The target was an aminopeptidase P N-terminal domain-containing protein from Gammaproteobacteria, and the sequence used may represent just one domain of it.

Target sequence: MKLPQADFQHRRNCLAEKMGPNSIAIIATREEMYRNRDADYKFRADSSFFYLTGFAEPEAVAVIETFDDVTDYSYSLFCRERNREMEIWNGYRAGIDGAIEEYEADEAYAIDLLDEEIIEKLLNKERLYYRIGHNAAFDARVSQWIKKANAEHRH

The site was a strongly acidic surface of strands, loops and helices, with a few nonpolar side chains among the charges. Facing it was a minibinder of 87 residues.

Starting design: MRRDGVRLRKFQVEMPLSPGDPERLEVLLFLRPDEDGNYRVVKARSPDGEDIAEYVQRVELDENGRLQAILRDPETGEIWTEPLRER

The structures here, and every verdict on binding, came from computation rather than experiment.

At the start, the binder's V6 and L8 made backbone hydrogen bonds with target A108 and D106, respectively, much as neighboring strands do in a sheet. Around them, the binder's arginines and lysines met the target's acidic groups. Each variant was built on the best design so far, the incumbent, and judged against it.

The first variant combined R to A at position 7 with R to N at position 40, and the predicted effect on binding was strongly unfavorable. In the binder's first strand, R7 had lain against target E107, forming a salt bridge with it and a hydrogen bond with Y109. R40, in the fourth strand, had paired with target E101. The variant could not be placed confidently. Removing positive charge from opposite an acidic surface was a plausible cause, though the replacements could not be judged separately.

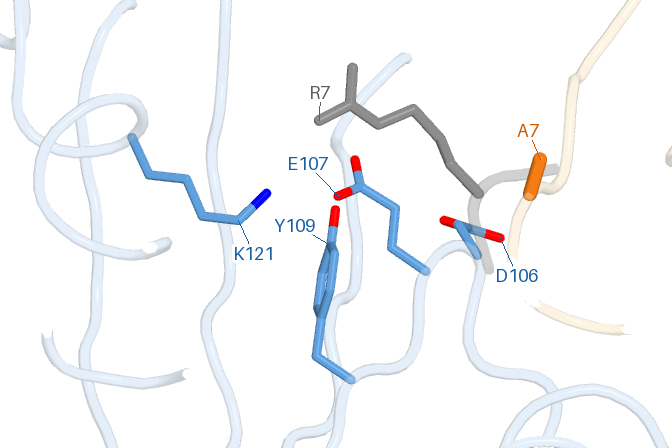
R to A at position 7, laid onto the incumbent's pose near target D106, E107, Y109 and K121, with the old side chain gray, the new one orange and target residues blue. Here and below, any dashes link polar atoms that lie close in one sampled model; a bond that most other predictions lack is treated as absent in the text.

F to R at position 30 was expected to lower affinity for the target. The phenylalanine, in the binder's third strand, had only grazed target D106. Arginine formed a salt bridge there and hydrogen-bonded to the backbone of target A105. The binder's K10 also reached D106, while its K43 gave up D106 and the backbone of target E104 for a salt bridge with E104. Perhaps the new charge merely displaced a better-placed one.

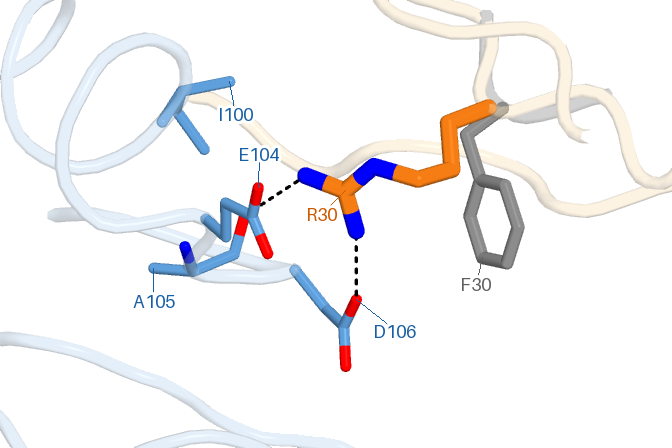
F to R at position 30, with target I100, E104, A105 and D106.

The binder bearing R to K at position 2 was predicted to engage the target less tightly than the incumbent did. R2, in the opening loop, had formed salt bridges with target E116 and E117, and no reliable pose emerged with lysine. The charge was unchanged, so arginine's reach and broad hydrogen-bonding tip may have mattered.

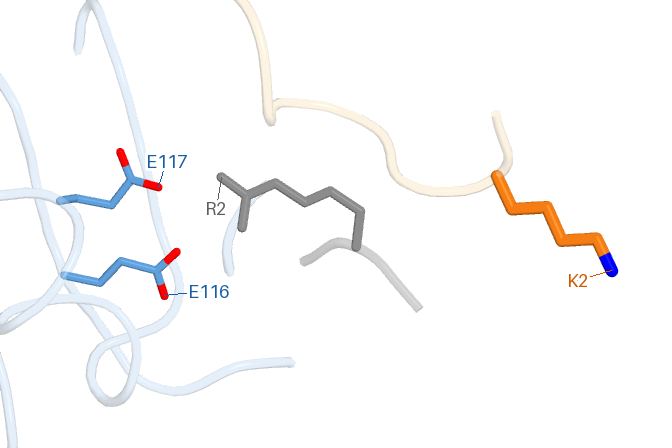
R to K at position 2, overlaid on the incumbent's pose beside target E116 and E117.

Under R to E at position 7 and F to Y at position 30, predicted binding was much worse. Glutamate put a negative charge where arginine had paired with target E107, while tyrosine added a hydroxyl to a ring near target D106. The arrangement of the complex became uncertain. Repulsion was a reasonable suspect, but the tyrosine's share was unknown.

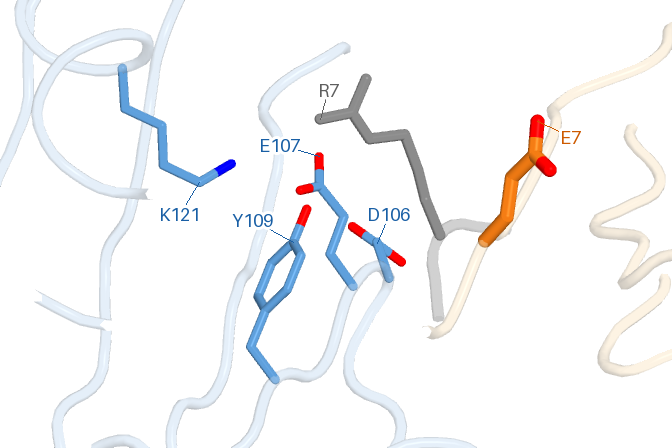
R to E at position 7, set on the incumbent's pose among target D106, E107, Y109 and K121.

L to Y at position 8 left the binder's modelled hold on the target far looser. This leucine, in the loop after the first strand, had nestled against target I100 and D106 while its backbone bonded to D106. Tyrosine yielded no dependable pose, suggesting that a large, rigid ring fitted poorly where a branched aliphatic side chain had sat.

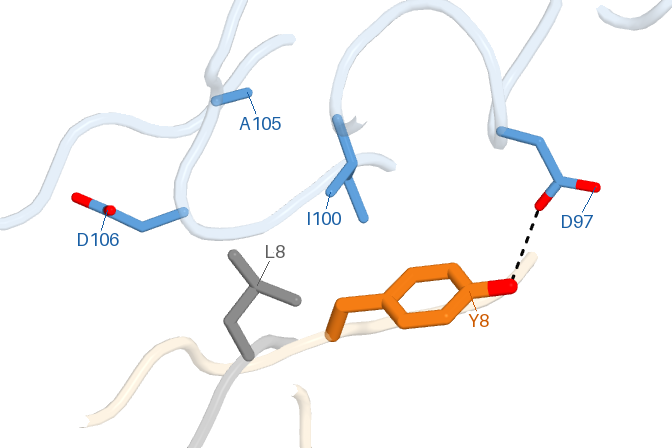
L to Y at position 8, with target D97, I100, A105 and D106.

Next came R to N at position 7, with a strongly unfavorable predicted effect. Asparagine can form hydrogen bonds, but it is short and neutral, and the model found no convincing placement. Because this replacement stood alone, it showed that changing R7 was enough to hurt, probably through losing the charge and reach that had served target E107 and Y109.

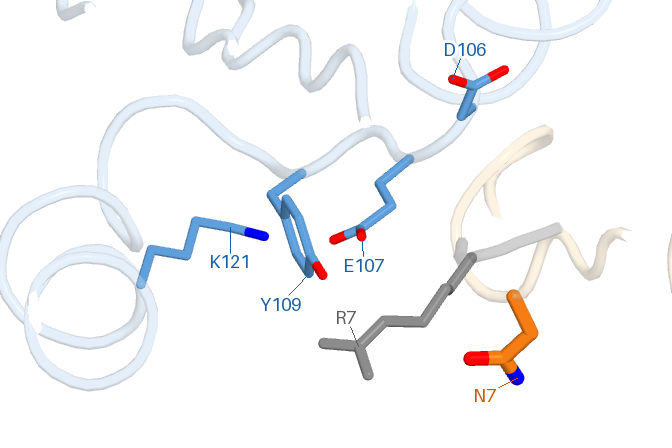
R to N at position 7, superimposed on the incumbent's pose near target D106, E107, Y109 and K121.

L to F at position 8, together with K to L at position 10, was expected to lower affinity sharply. Another ring replaced the leucine beside target I100, and the binder's second strand lost the lysine that had paired with target D72. Either change could have accounted for the unresolved pose.

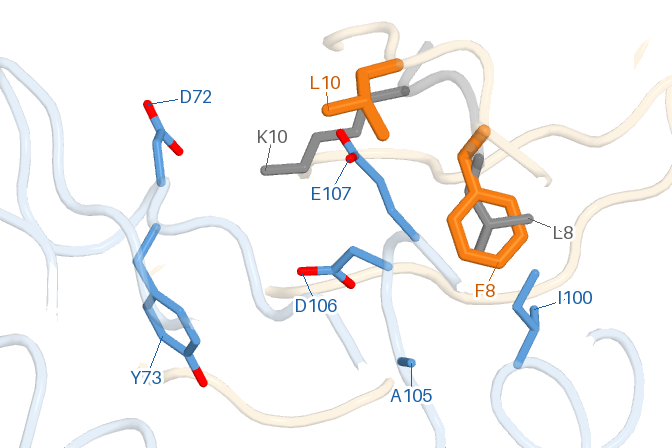
L to F at position 8 and K to L at position 10, with target D72, Y73, I100, A105, D106 and E107.

The binder bearing R to T at position 7 and R to Y at position 87 was predicted to engage the target far less tightly. The binder's terminal R87 had only brushed target D72, whereas R7 had been well connected to target E107 and Y109. No trustworthy complex resulted. The earlier replacements at position 7 made threonine the likelier cause, without clearing the tyrosine.

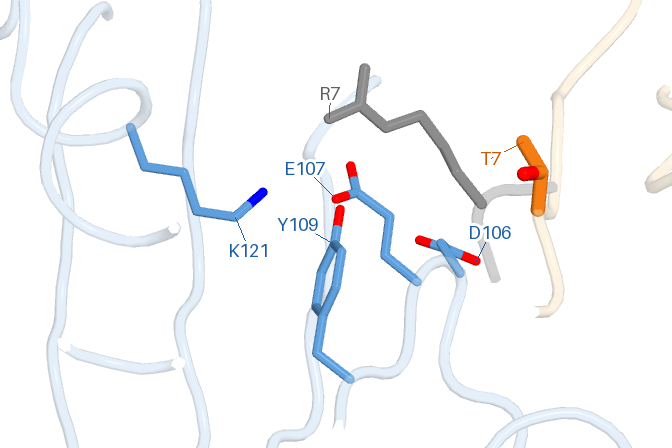
R to T at position 7, laid onto the incumbent's pose by target D106, E107, Y109 and K121.

Under L to H at position 8, computed binding was much worse, and the binder's placement was again unclear. Histidine is smaller than tyrosine or phenylalanine, but it is still flat, and it is polar. Leucine's shape and nonpolar surface seemed to suit target I100 better than any of these rings did.

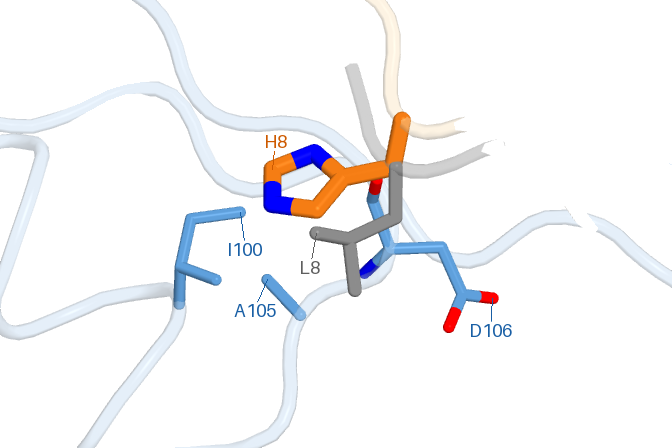
L to H at position 8, overlaid on the incumbent's pose near target I100, A105 and D106.

D to W at position 4, with K to V at position 43, left the predicted hold far looser. The binder's D4 had sat close to the like-charged target E81, so removing it might have brought relief. However, tryptophan added considerable bulk, and valine could not reproduce the lysine's salt bridge with target D106 or its hydrogen bond to the E104 backbone. Without a credible pose, these costs could not be separated.

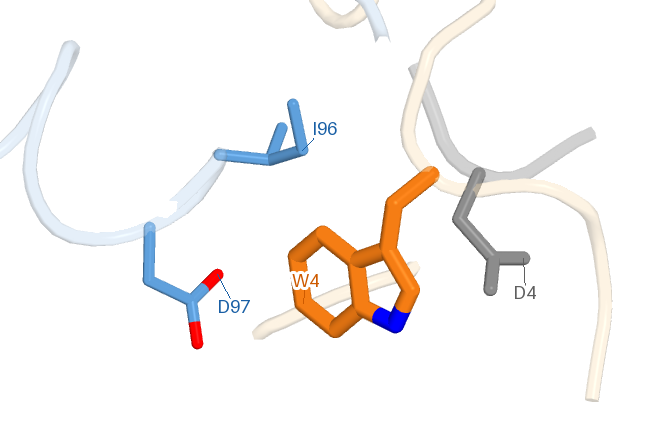
D to W at position 4, with target I96 and D97.

For V to L at position 6 plus K to L at position 43, the computed effect was strongly unfavorable. The binder's V6 had rested on target I96 and I100, and valine's branching close to the backbone suits a strand. Leucine may have crowded that spot, but K43 was also gone, and the uncertain pose left the question open.

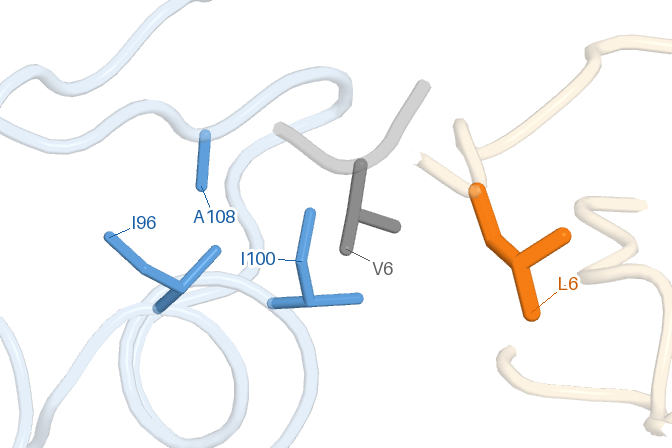
V to L at position 6, set on the incumbent's pose beside target I96, I100 and A108.

G to I at position 5 was expected to raise affinity substantially. Glycine, in the binder's first strand, had made only glancing contact with target A108 and Y109. Isoleucine packed against target Y109 and L113, probably covering vacant nonpolar surface while steadying the strand. The binder's D4 now touched L113 as well, and its R7 leaned on Y109 and switched its salt bridge from target E107 to E117. This variant became the incumbent.

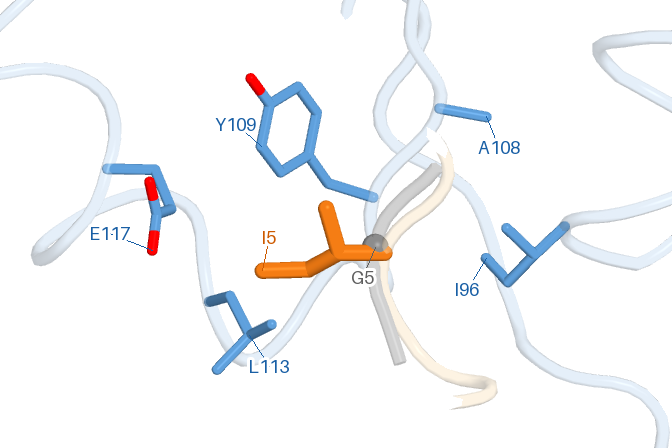
G to I at position 5, with target I96, A108, Y109, L113 and E117.

The binder bearing D to R at position 4 and K to R at position 10 was predicted to engage the target more tightly than that incumbent. R4 preserved the aspartate's backbone hydrogen bond with target A110 and its contact with L113, adding salt bridges with E81 and D112. R10 retained the lysine's links to target D72 and the Y73 backbone, and also reached the D72 backbone, S74 and D106. Elsewhere, the binder's L28 settled against target D72 and its R45 against Y73. Better charge matching plausibly helped, though neither replacement was tested alone. Both were carried forward.

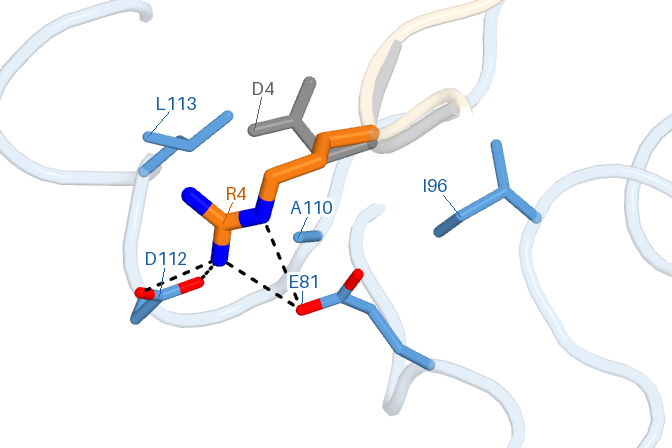
D to R at position 4, with target E81, I96, A110, D112 and L113.

Under R to L at position 45, predicted binding was much worse. This arginine, in the binder's fourth strand, had packed against target Y73, hydrogen-bonded to its backbone and formed a salt bridge with D106. Leucine could offer only nonpolar contact, and no secure pose was found, suggesting that the charged tip mattered.

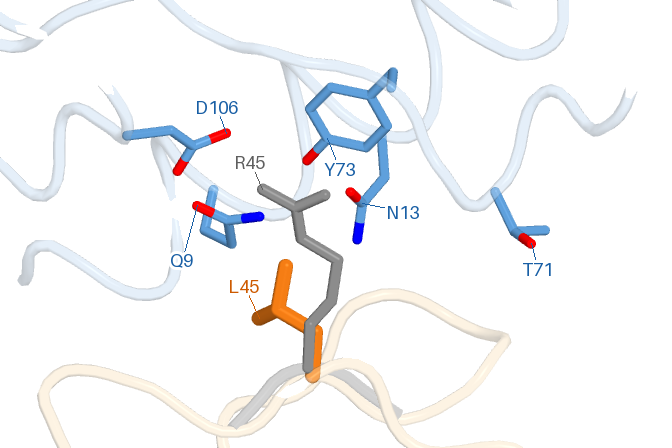
R to L at position 45, laid onto the incumbent's pose near target Q9, N13, T71, Y73 and D106.

L to K at position 28, combined with R to E at position 45, left the modelled hold far looser. The binder's L28 had touched target D72, a conceivable partner for lysine, but glutamate reversed the charge facing target D106. The complex could not be modelled with confidence. Losing R45 may have been sufficient, so this said little about lysine itself.

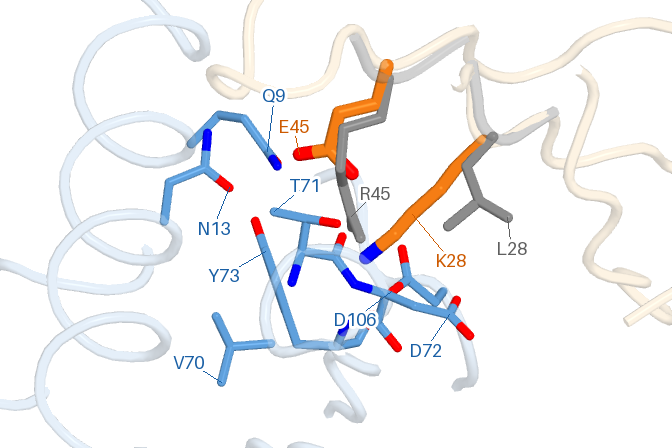
R to E at position 45 and L to K at position 28, overlaid on the incumbent's pose near target Q9, N13, T71, D72, Y73 and D106.

For I to A at position 5 with R to Q at position 45, the predicted effect was strongly unfavorable. Alanine still touched target Y109 but no longer reached L113. Glutamine kept no stable contact with the target, and the binder's L28 lost D72. Both nonpolar packing and charge pairing had diminished, and either could have contributed.

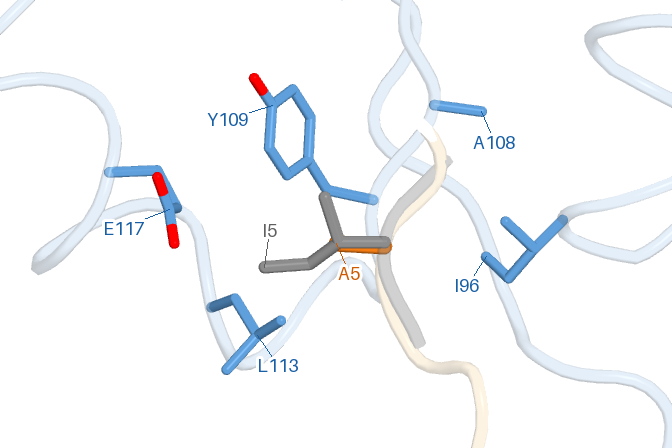
I to A at position 5, with target I96, A108, Y109, L113 and E117.

R to P at position 3, together with E to R at position 26, was expected to raise affinity. By now the binder's R3 only skimmed target I96, and proline likewise just grazed I96 and D97, though it may have stiffened the loop. In the third strand, E26 had lacked a steady partner, whereas arginine formed a salt bridge with target D69. The binder's K43 also packed against target E104. The new charge pair offered the more visible explanation, but the credit remained shared, and both replacements entered the incumbent.

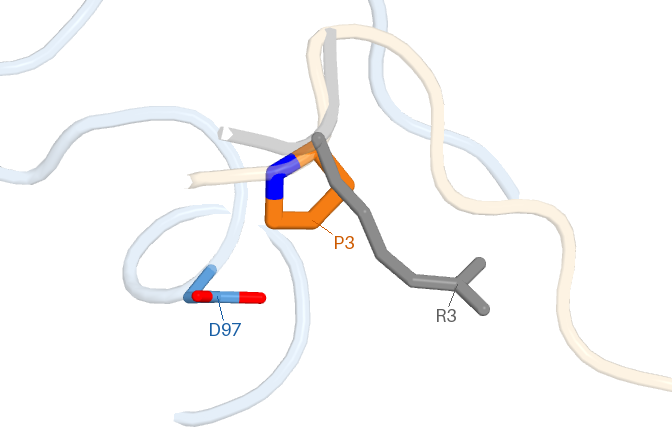
R to P at position 3, with target D97.

The binder bearing L to Y at position 8, now on this updated background, was predicted to engage the target far less tightly. Tyrosine still touched target I100 but lost the packing and backbone hydrogen bond with D106. The binder's R10 lost its salt bridges with target D72 and D106, and its R32 lost D97, although its R87 gained D68. The ring appeared to disturb the strand pairing and, with it, more distant contacts.

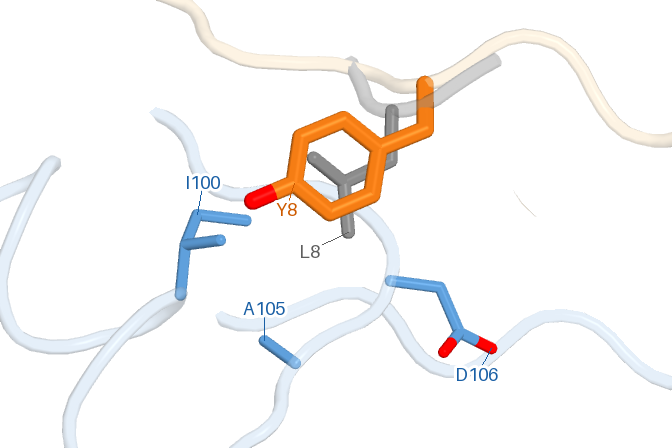
L to Y at position 8, with target I100, A105 and D106.

The best design overall therefore carried R to P at position 3, D to R at position 4, G to I at position 5, K to R at position 10 and E to R at position 26. Its interface was modelled confidently, and its predicted binding was far better than that of the starting design.

Final design: MRPRIVRLRRFQVEMPLSPGDPERLRVLLFLRPDEDGNYRVVKARSPDGEDIAEYVQRVELDENGRLQAILRDPETGEIWTEPLRER

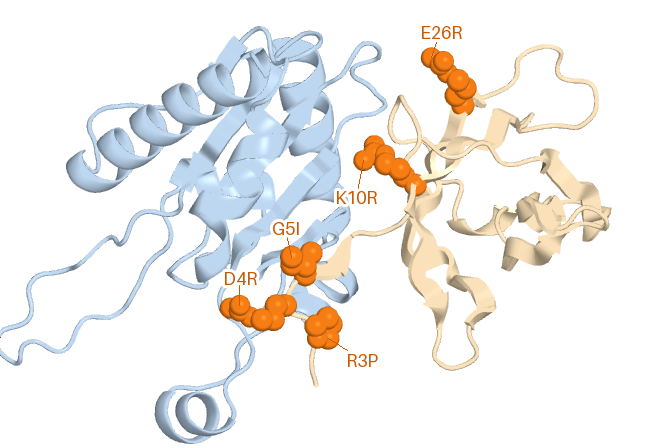
The whole final complex, with the target pale blue, the binder pale orange and side chains that differ from the start shown as orange spheres.

What the predictions favored against this target was a closely fitted strand surrounded by positive charge. Binder positions 4, 6 and 8 supplied backbone hydrogen bonds to target A110, A108 and D106. Along that stretch, the preferred side chains were aliphatic: isoleucine at position 5 against target Y109 and L113, valine at position 6 against I96 and I100, and leucine at position 8 against I100. The evidence was direct for positions 5 and 8, while valine was only ever replaced alongside another residue.

Among the charged positions, the clearest preferences were for arginine at position 7, by target Y109 and the nearby glutamates, and at position 45, by target Y73 and D106. Paired replacements also supported arginines at positions 4, 10 and 26, facing target E81 and D112, D72 and D106, and D69, respectively, along with keeping R40 and K43 in the binder.

The predictions argued against rings at position 8, a tiny residue at position 5, and neutral or acidic side chains at positions 7 and 45. Nor did just any positive charge serve, since lysine at position 2 and arginine at position 30 both lowered predicted affinity. Added charge appeared most useful where it found an acidic partner without displacing a neighbor.